The target is a copper amine oxidase-like N-terminal domain-containing protein from Lentisphaera.

Target sequence: MRKNILIFALLSALSFSCINTPANLKNEEGQYVARNGKVIVHLDKQATDLFYPSLKYLADDLGAQITYSSKTKLAMQGKLDKGYEVSIELEQKLKSVCEVRVYSSRHKKPNDILSNQVISELLPLLQ

Starting binder sequence: QPIDIDELRRFVRKHKKNKAVVRRLLRALHRYRKRAERRSSGAGAEELKKMYIQIKLDVLEIADS

Co-folded model of the target and the binder:
């Protein structure tokens, strides 16, 4: 199976038809890469099923202090020391496609390093 | 989650110029390994988790320096 080429073709078809939100591409090591502090991935899951596992990750594994969570809006935010913040949003795009959006900042500036860490640790817990 | 020592060593080589933070990280990593070698539960497991979280914060701070 051609991993990167197939993912690229699938995302292009979806963006052209119904969804105009491209997922972040993987790097050469097969890892998702943040841009402007943000990583977007699509999972064959229900967003409502992912809410509490994502919140648990922020609080327990990342050790963030939760400053916002809403099961209705499927969104959460946490703070770490040294001015770091993380937000996670979940959105059901299609019946079978949940969009997971991670945004991180330090002192109000986008932070790719933290978002890359979050997505690499979070995704295995959601699958 | 287990700490990947080889990845961390490569990371430290890339960010040598913040020696104070690097020294703190290596000391914390040493304490973490010693604690993890003991079979721990309850309070010991919670302490180990706090040490792991602090190590991740130190790595993040080095990456941002």

All structures and binding effects here come from computed models of the complex, not from measurements.

What the combination of p.Gln1Glu, p.Leu60Gly and p.Glu61Leu does, basically, is reduce predicted binding. In the starting binder, loop residue Gln1 has no steady contact. On helix 3, Leu60 rests against target Tyr84, Ile113 and Leu114, and Glu61 forms a salt bridge with target Lys82. Glycine removes a hydrophobic side chain and leucine removes a charge. Either could matter, but the changes come together and the variant cannot be placed reliably.

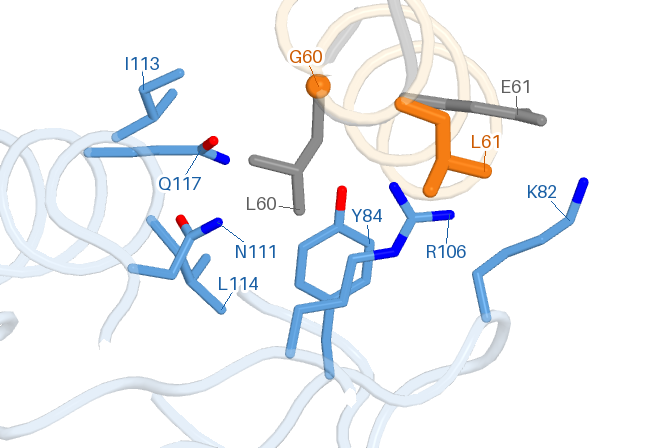
Changes p.Glu61Leu and p.Leu60Gly, overlaid on the earlier pose near target Lys82, Tyr84 and Ile113, with old side chains gray, new ones orange and target residues blue. Dashes in these pictures mark polar contacts in a single prediction; the discussion ignores those that don't recur across predictions.

Predicted affinity annotation (p.Lys56His): decline from the running best. Binder Lys56, on helix 3, hydrogen-bonds to the backbone of target Asp61 and pairs with target Glu121. Histidine is shorter and mostly uncharged, so it may keep neither interaction. Its pose is too uncertain to show whether that explains the decline.

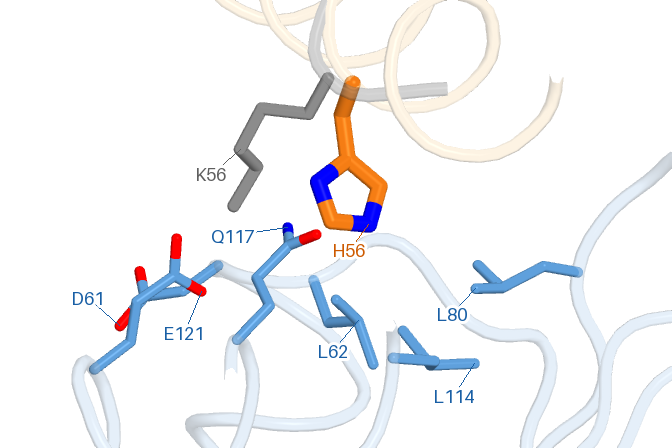
Change p.Lys56His, overlaid on the earlier pose near target Asp61 and Glu121.

Within the binder, the p.Asp64Asn change does not appreciably alter predicted affinity for the target. Asp64, at the end of helix 3, hydrogen-bonds to target Tyr84 and Asn111 and forms a salt bridge with target Arg106. Asparagine has similar size and can still hydrogen-bond, which suggests the charge is dispensable, although the variant's placement is unreliable. The running best keeps aspartate.

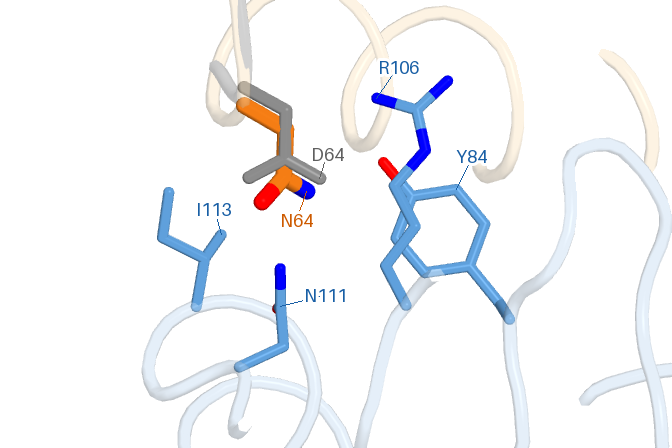
Change p.Asp64Asn, overlaid on the earlier pose near target Tyr84, Arg106 and Asn111.

What p.Ile53Val does, basically, is leave predicted binding about as it was. Binder Ile53 lies on helix 3 against target Gly63. Valine is a slightly smaller branched hydrophobe and may serve equally well, but no dependable pose confirms this. Isoleucine stays.

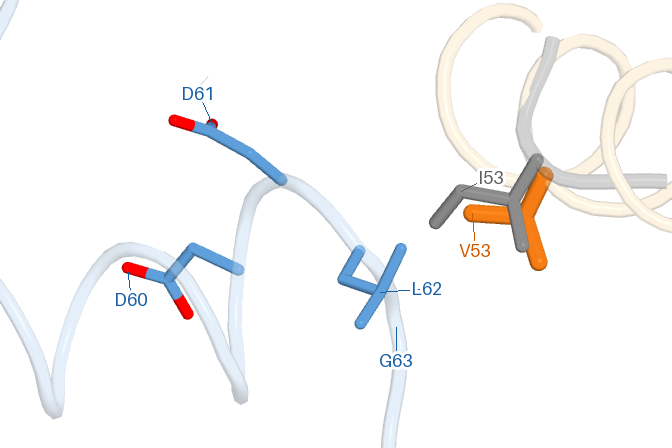
Change p.Ile53Val, overlaid on the earlier pose near target Leu62 and Gly63.

Predicted affinity annotation (p.Lys19Ser): improvement over the running best. Neither lysine nor serine at this helix 2 position touches the target steadily, so direct contacts do not explain the gain. The binder does shift its pose, and the effect may be indirect. This variant becomes the running best.

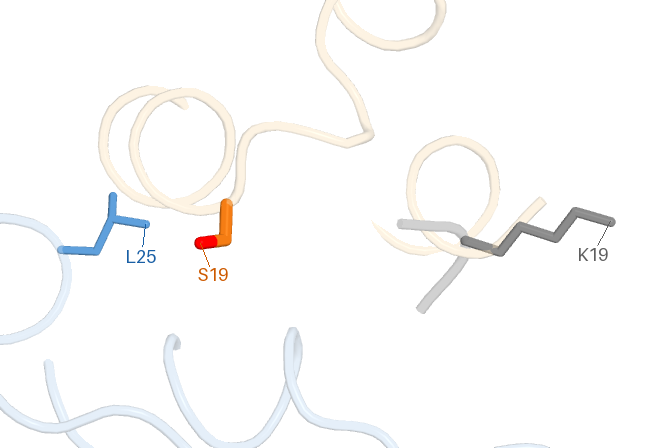
Change p.Lys19Ser near target Leu25, with the old binder overlaid on the new pose.

Within the binder, the p.Asp64Ala change greatly decreases predicted affinity for the target. In the running best, Asp64 hydrogen-bonds to target Tyr84 and Asn111. Alanine's methyl group cannot do so, and the model no longer settles on a pose. Given the earlier tolerance of asparagine, the missing hydrogen bonds are a likelier cause than the missing charge.

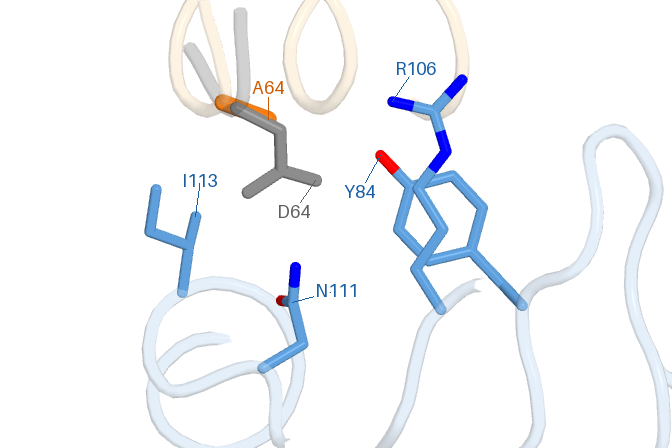
Change p.Asp64Ala near target Tyr84, Arg106 and Asn111.

What p.Asp64Tyr does, basically, is sharply reduce predicted binding. Tyrosine has a hydroxyl, but holds it on a bulky ring, probably too far out to replace aspartate's bonds to target Tyr84 and Asn111. The pose is again uncertain. The site seems to need a side chain that is short as well as polar.

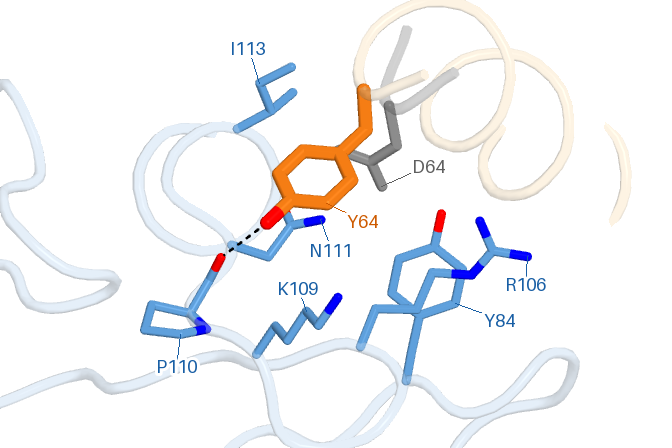
Change p.Asp64Tyr near target Tyr84, Arg106 and Asn111.

Predicted affinity annotation (p.Arg27Lys, p.Arg33Glu and p.Leu60Lys together): steep decline from the running best. On binder helix 2, Arg27 grazes target Ser120, while Arg33 has a salt bridge and a hydrogen bond with target Asp61. Glutamate at 33 would face a like charge, and lysine at 60 would bring a charge into the hydrophobic patch of target Tyr84, Ile113 and Leu114. Both are plausible liabilities, but neither is isolated and no reliable pose emerges.

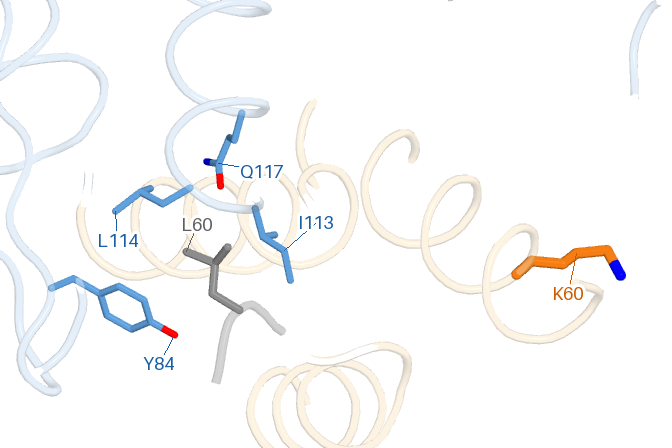
Change p.Leu60Lys, overlaid on the earlier pose near target Tyr84, Ile113 and Leu114.

Within the binder, the p.Gln54Phe change leaves predicted affinity for the target essentially unaltered. Gln54, on helix 3, only brushes target Asp81, and phenylalanine finds no steady partner. The pose shifts and binder Lys56 comes to lie against target Gln117, with no net benefit. Position 54 appears peripheral, and the change is not kept.

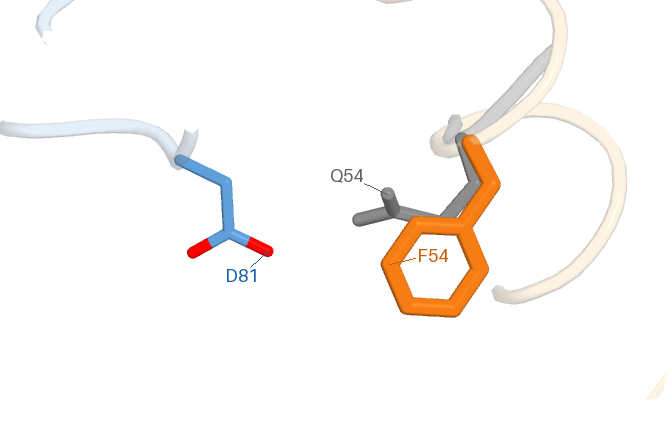
Change p.Gln54Phe near target Asp81, with the old binder overlaid on the new pose.

What the set of p.Arg33Asp, p.Gln54Leu and p.Leu57Glu does, basically, is greatly reduce predicted binding. Binder Leu57, on helix 3, normally covers target Leu80 and Tyr84, a nonpolar surface that would ill suit glutamate. Aspartate at 33 could also repel target Asp61, arginine's former partner, while position 54 has little contact to lose. The variant has no trustworthy pose, and the loss cannot be assigned to one change.

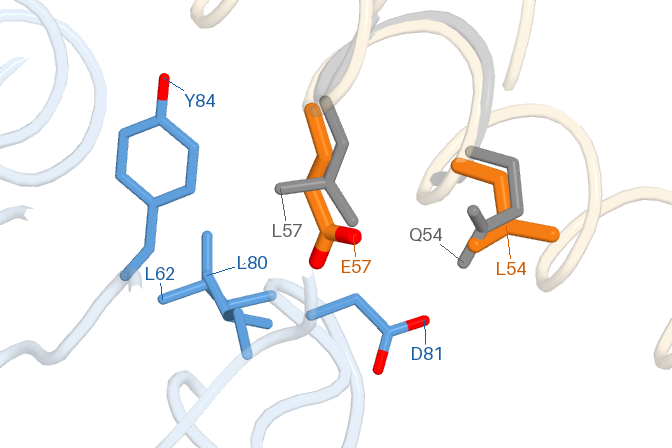
Changes p.Gln54Leu and p.Leu57Glu, overlaid on the earlier pose near target Leu80, Asp81 and Tyr84.

Predicted affinity annotation (p.Leu60Trp): large decline from the running best. Binder Leu60 fits against target Tyr84, Ile113 and Leu114, and its backbone hydrogen-bonds to Tyr84. Tryptophan is also hydrophobic but much larger, and the model cannot position this variant with confidence. Shape probably matters here as well as hydrophobicity.

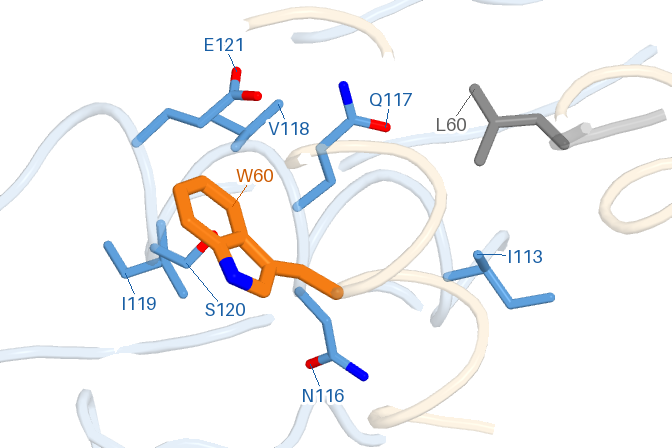
Change p.Leu60Trp, overlaid on the earlier pose near target Ile113, Gln117 and Glu121.

Within the binder, the p.Lys34Thr change makes no real difference to predicted affinity for the target. Helix 2 loses the salt bridge from Lys34 to target Asp61, and threonine makes no steady contact. Elsewhere, binder Arg23 gains a hydrogen bond to target Gln31 and binder Asp58 pairs with target Lys82. These may compensate, or the lost bridge may be worth little. Lysine stays.

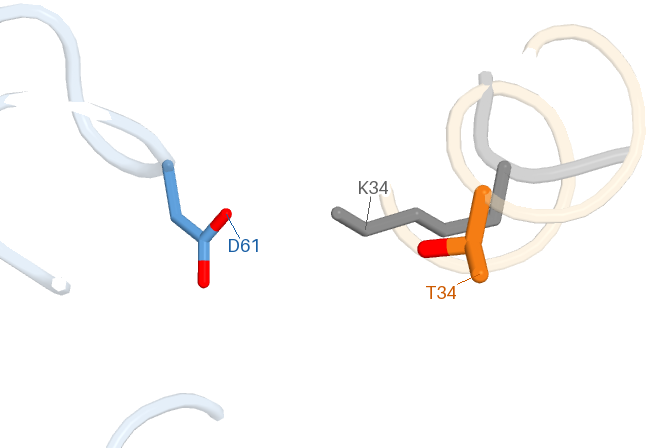
Change p.Lys34Thr near target Asp61.

What p.Ala20Phe, p.Arg33His and p.Asp64Arg jointly do, basically, is reduce predicted binding. Binder position 20, on helix 2, stays out of steady contact, and His33 only skims target Asp61. Arg64 gives up the hydrogen bonds to target Tyr84 and Asn111 and sits against the like charge of target Arg106. The pose shifts, and binder Glu61 gains a hydrogen bond and packing with Tyr84. The other results at 64 make arginine there a likely contributor, though it is not tested alone.

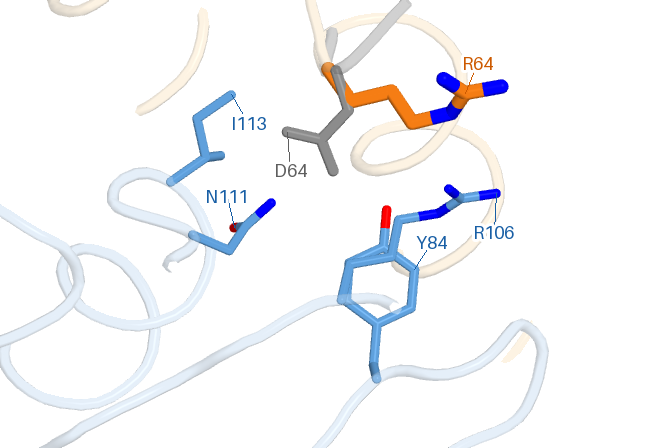
Change p.Asp64Arg near target Tyr84, Arg106 and Asn111.

Predicted affinity annotation (p.Arg33Tyr): no clear departure from the running best. Tyrosine loses arginine's interactions with target Asp61, but the pose shifts and binder Tyr52 gains a hydrogen bond to target Glu121. Arg33 therefore looks replaceable, and its loss alone probably does not account for the earlier combined declines. The change is not carried forward.

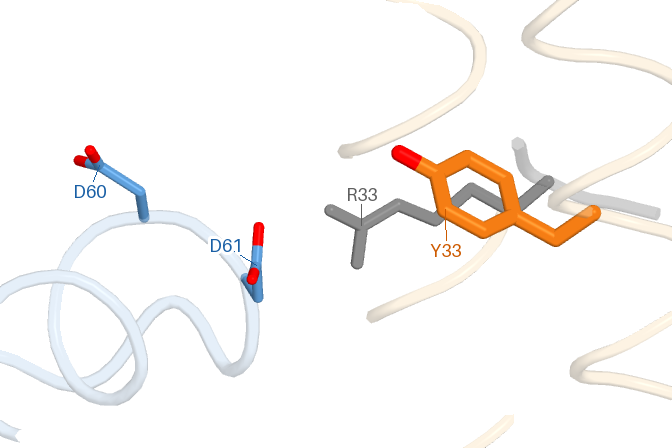
Change p.Arg33Tyr near target Asp60 and Asp61.

Within the binder, the p.Ala20Arg change increases predicted affinity for the target. Where alanine has no steady contact, arginine reaches from helix 2 to form a salt bridge with target Glu28. Binder Leu57 also picks up contact with target Lys82. Length and positive charge plausibly suit this acidic stretch of the target, and the variant becomes the running best.

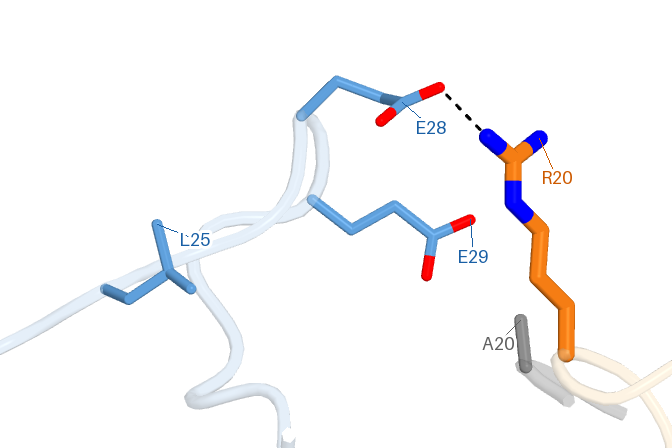
Change p.Ala20Arg near target Leu25, Glu28 and Glu29.

What p.Lys56Leu does, basically, is boost predicted binding. The salt bridge to target Glu121 disappears, and leucine makes only light contact with target Leu62 and Gln117. Binder Tyr52 now hydrogen-bonds to Gln117 and Glu121, while binder His30 loses its bond to Glu121. Binder Arg23 trades packing against target Gln31 and a bond to the target Tyr32 backbone for a salt bridge with target Glu29. The gain may come from this rearrangement, and it suggests that lost charge alone does not explain the histidine result at 56. This is the new running best.

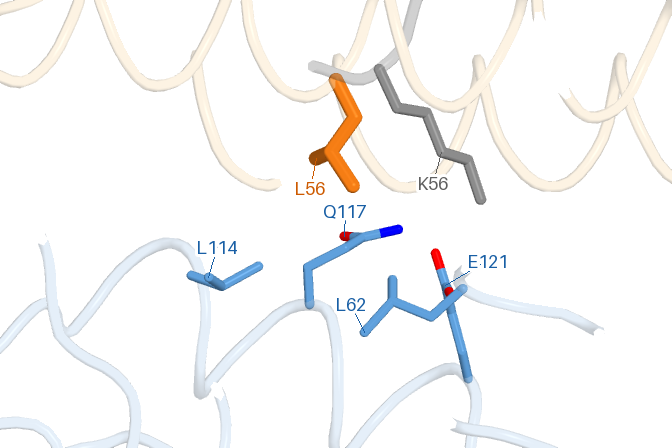
Change p.Lys56Leu near target Leu62, Gln117 and Glu121.

Predicted affinity annotation (p.Arg23Ala, p.Arg27Glu and p.Ile53Leu together): marked decline from the running best. Binder Ala23 cannot keep arginine's links to target Glu29 and Gln31. Binder Glu27 loses contact with target Gln31 and Ser120 and only grazes Gln117, while binder position 53 moves from target Leu62 to Gly63 and Leu80. Binder Arg24 also loses target Glu29, and binder Leu26 and Tyr52 lose their hydrogen bonds to target Gln117. New polar contacts from binder His30, Lys34 and Gln54 evidently do not make up for this. A weakened hold by helix 2 is a reasonable explanation, though no single change can be blamed.

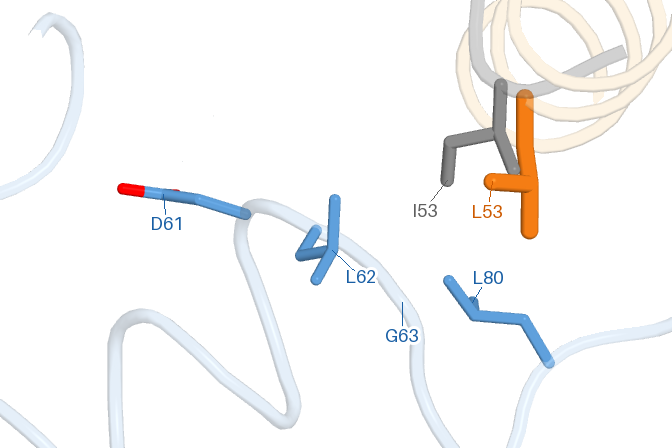
Change p.Ile53Leu near target Leu62, Gly63 and Leu80.

Within the binder, the combined p.Glu7Ala, p.Arg23Leu and p.Arg38Ala changes increase predicted affinity for the target. Positions 7, on helix 1, and 38, on helix 2, have no steady contact before or after. Leu23 gives up the polar links to target Glu29 and Gln31 and instead lies against target Ile113 and Asn116. Binder Ser19 and Val22 also close onto Ile113. This added packing may be the source of the gain, but the two alanine changes could contribute. All three are kept.

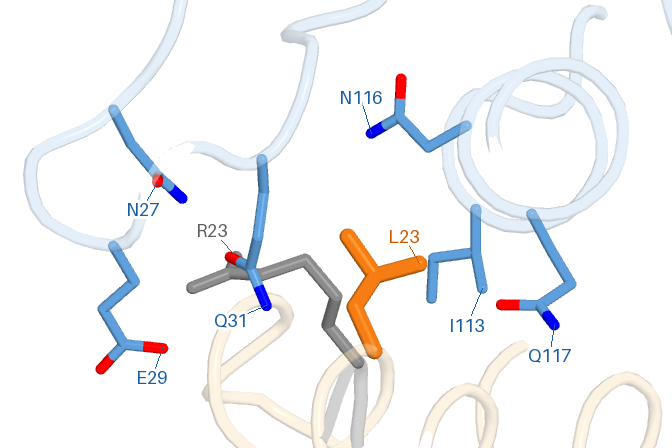
Change p.Arg23Leu near target Glu29, Gln31, Ile113 and Asn116.

That variant is the best overall, carrying p.Glu7Ala, p.Lys19Ser, p.Ala20Arg, p.Arg23Leu, p.Arg38Ala and p.Lys56Leu. It is predicted to bind far better than the starting design, and its interface is modelled with confidence.

Final binder sequence: QPIDIDALRRFVRKHKKNSRVVLRLLRALHRYRKRAEARSSGAGAEELKKMYIQILLDVLEIADS

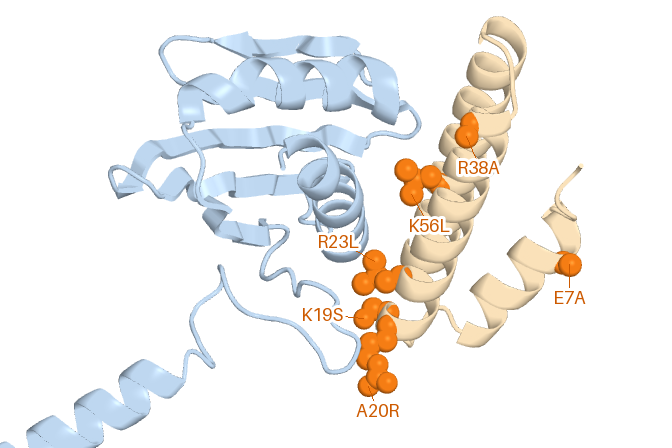
The whole final complex, with the target pale blue, the binder pale orange and side chains that differ from the start as orange spheres.

Against this target, the predictions favor a hydrophobic center shared by binder helices 2 and 3. Leu57 and Leu60 cover target Leu80, Tyr84, Ile113 and Leu114, while Ser19, Val22 and Leu23 gather around Ile113. Medium-sized aliphatic side chains suit binder positions 23, 53, 57 and 60, and leucine is preferred to lysine or histidine at 56.

Around that center, the predictions favor a short hydrogen-bonding residue at binder position 64, aspartate or possibly asparagine, facing target Tyr84 and Asn111. In the final model, binder Asp58, Glu61 and Asp64 complement target Lys82 and Arg106, binder Tyr52 bonds to target Gln117 and Glu121, and binder Arg24 pairs with target Glu29. Serine is favored at 19 and arginine at 20, although the final Arg20 contacts target Gln31 through a backbone hydrogen bond and no longer bridges to Glu28. Binder positions 33, 34 and 54 each tolerate the single change tried there.

The clearest things to avoid are tryptophan at 60 and alanine or tyrosine at 64. Glycine or lysine at 60, glutamate at 57, arginine at 64 and acidic residues at 27 or 33 also look unfavorable in the predictions, but that evidence comes only from combined changes.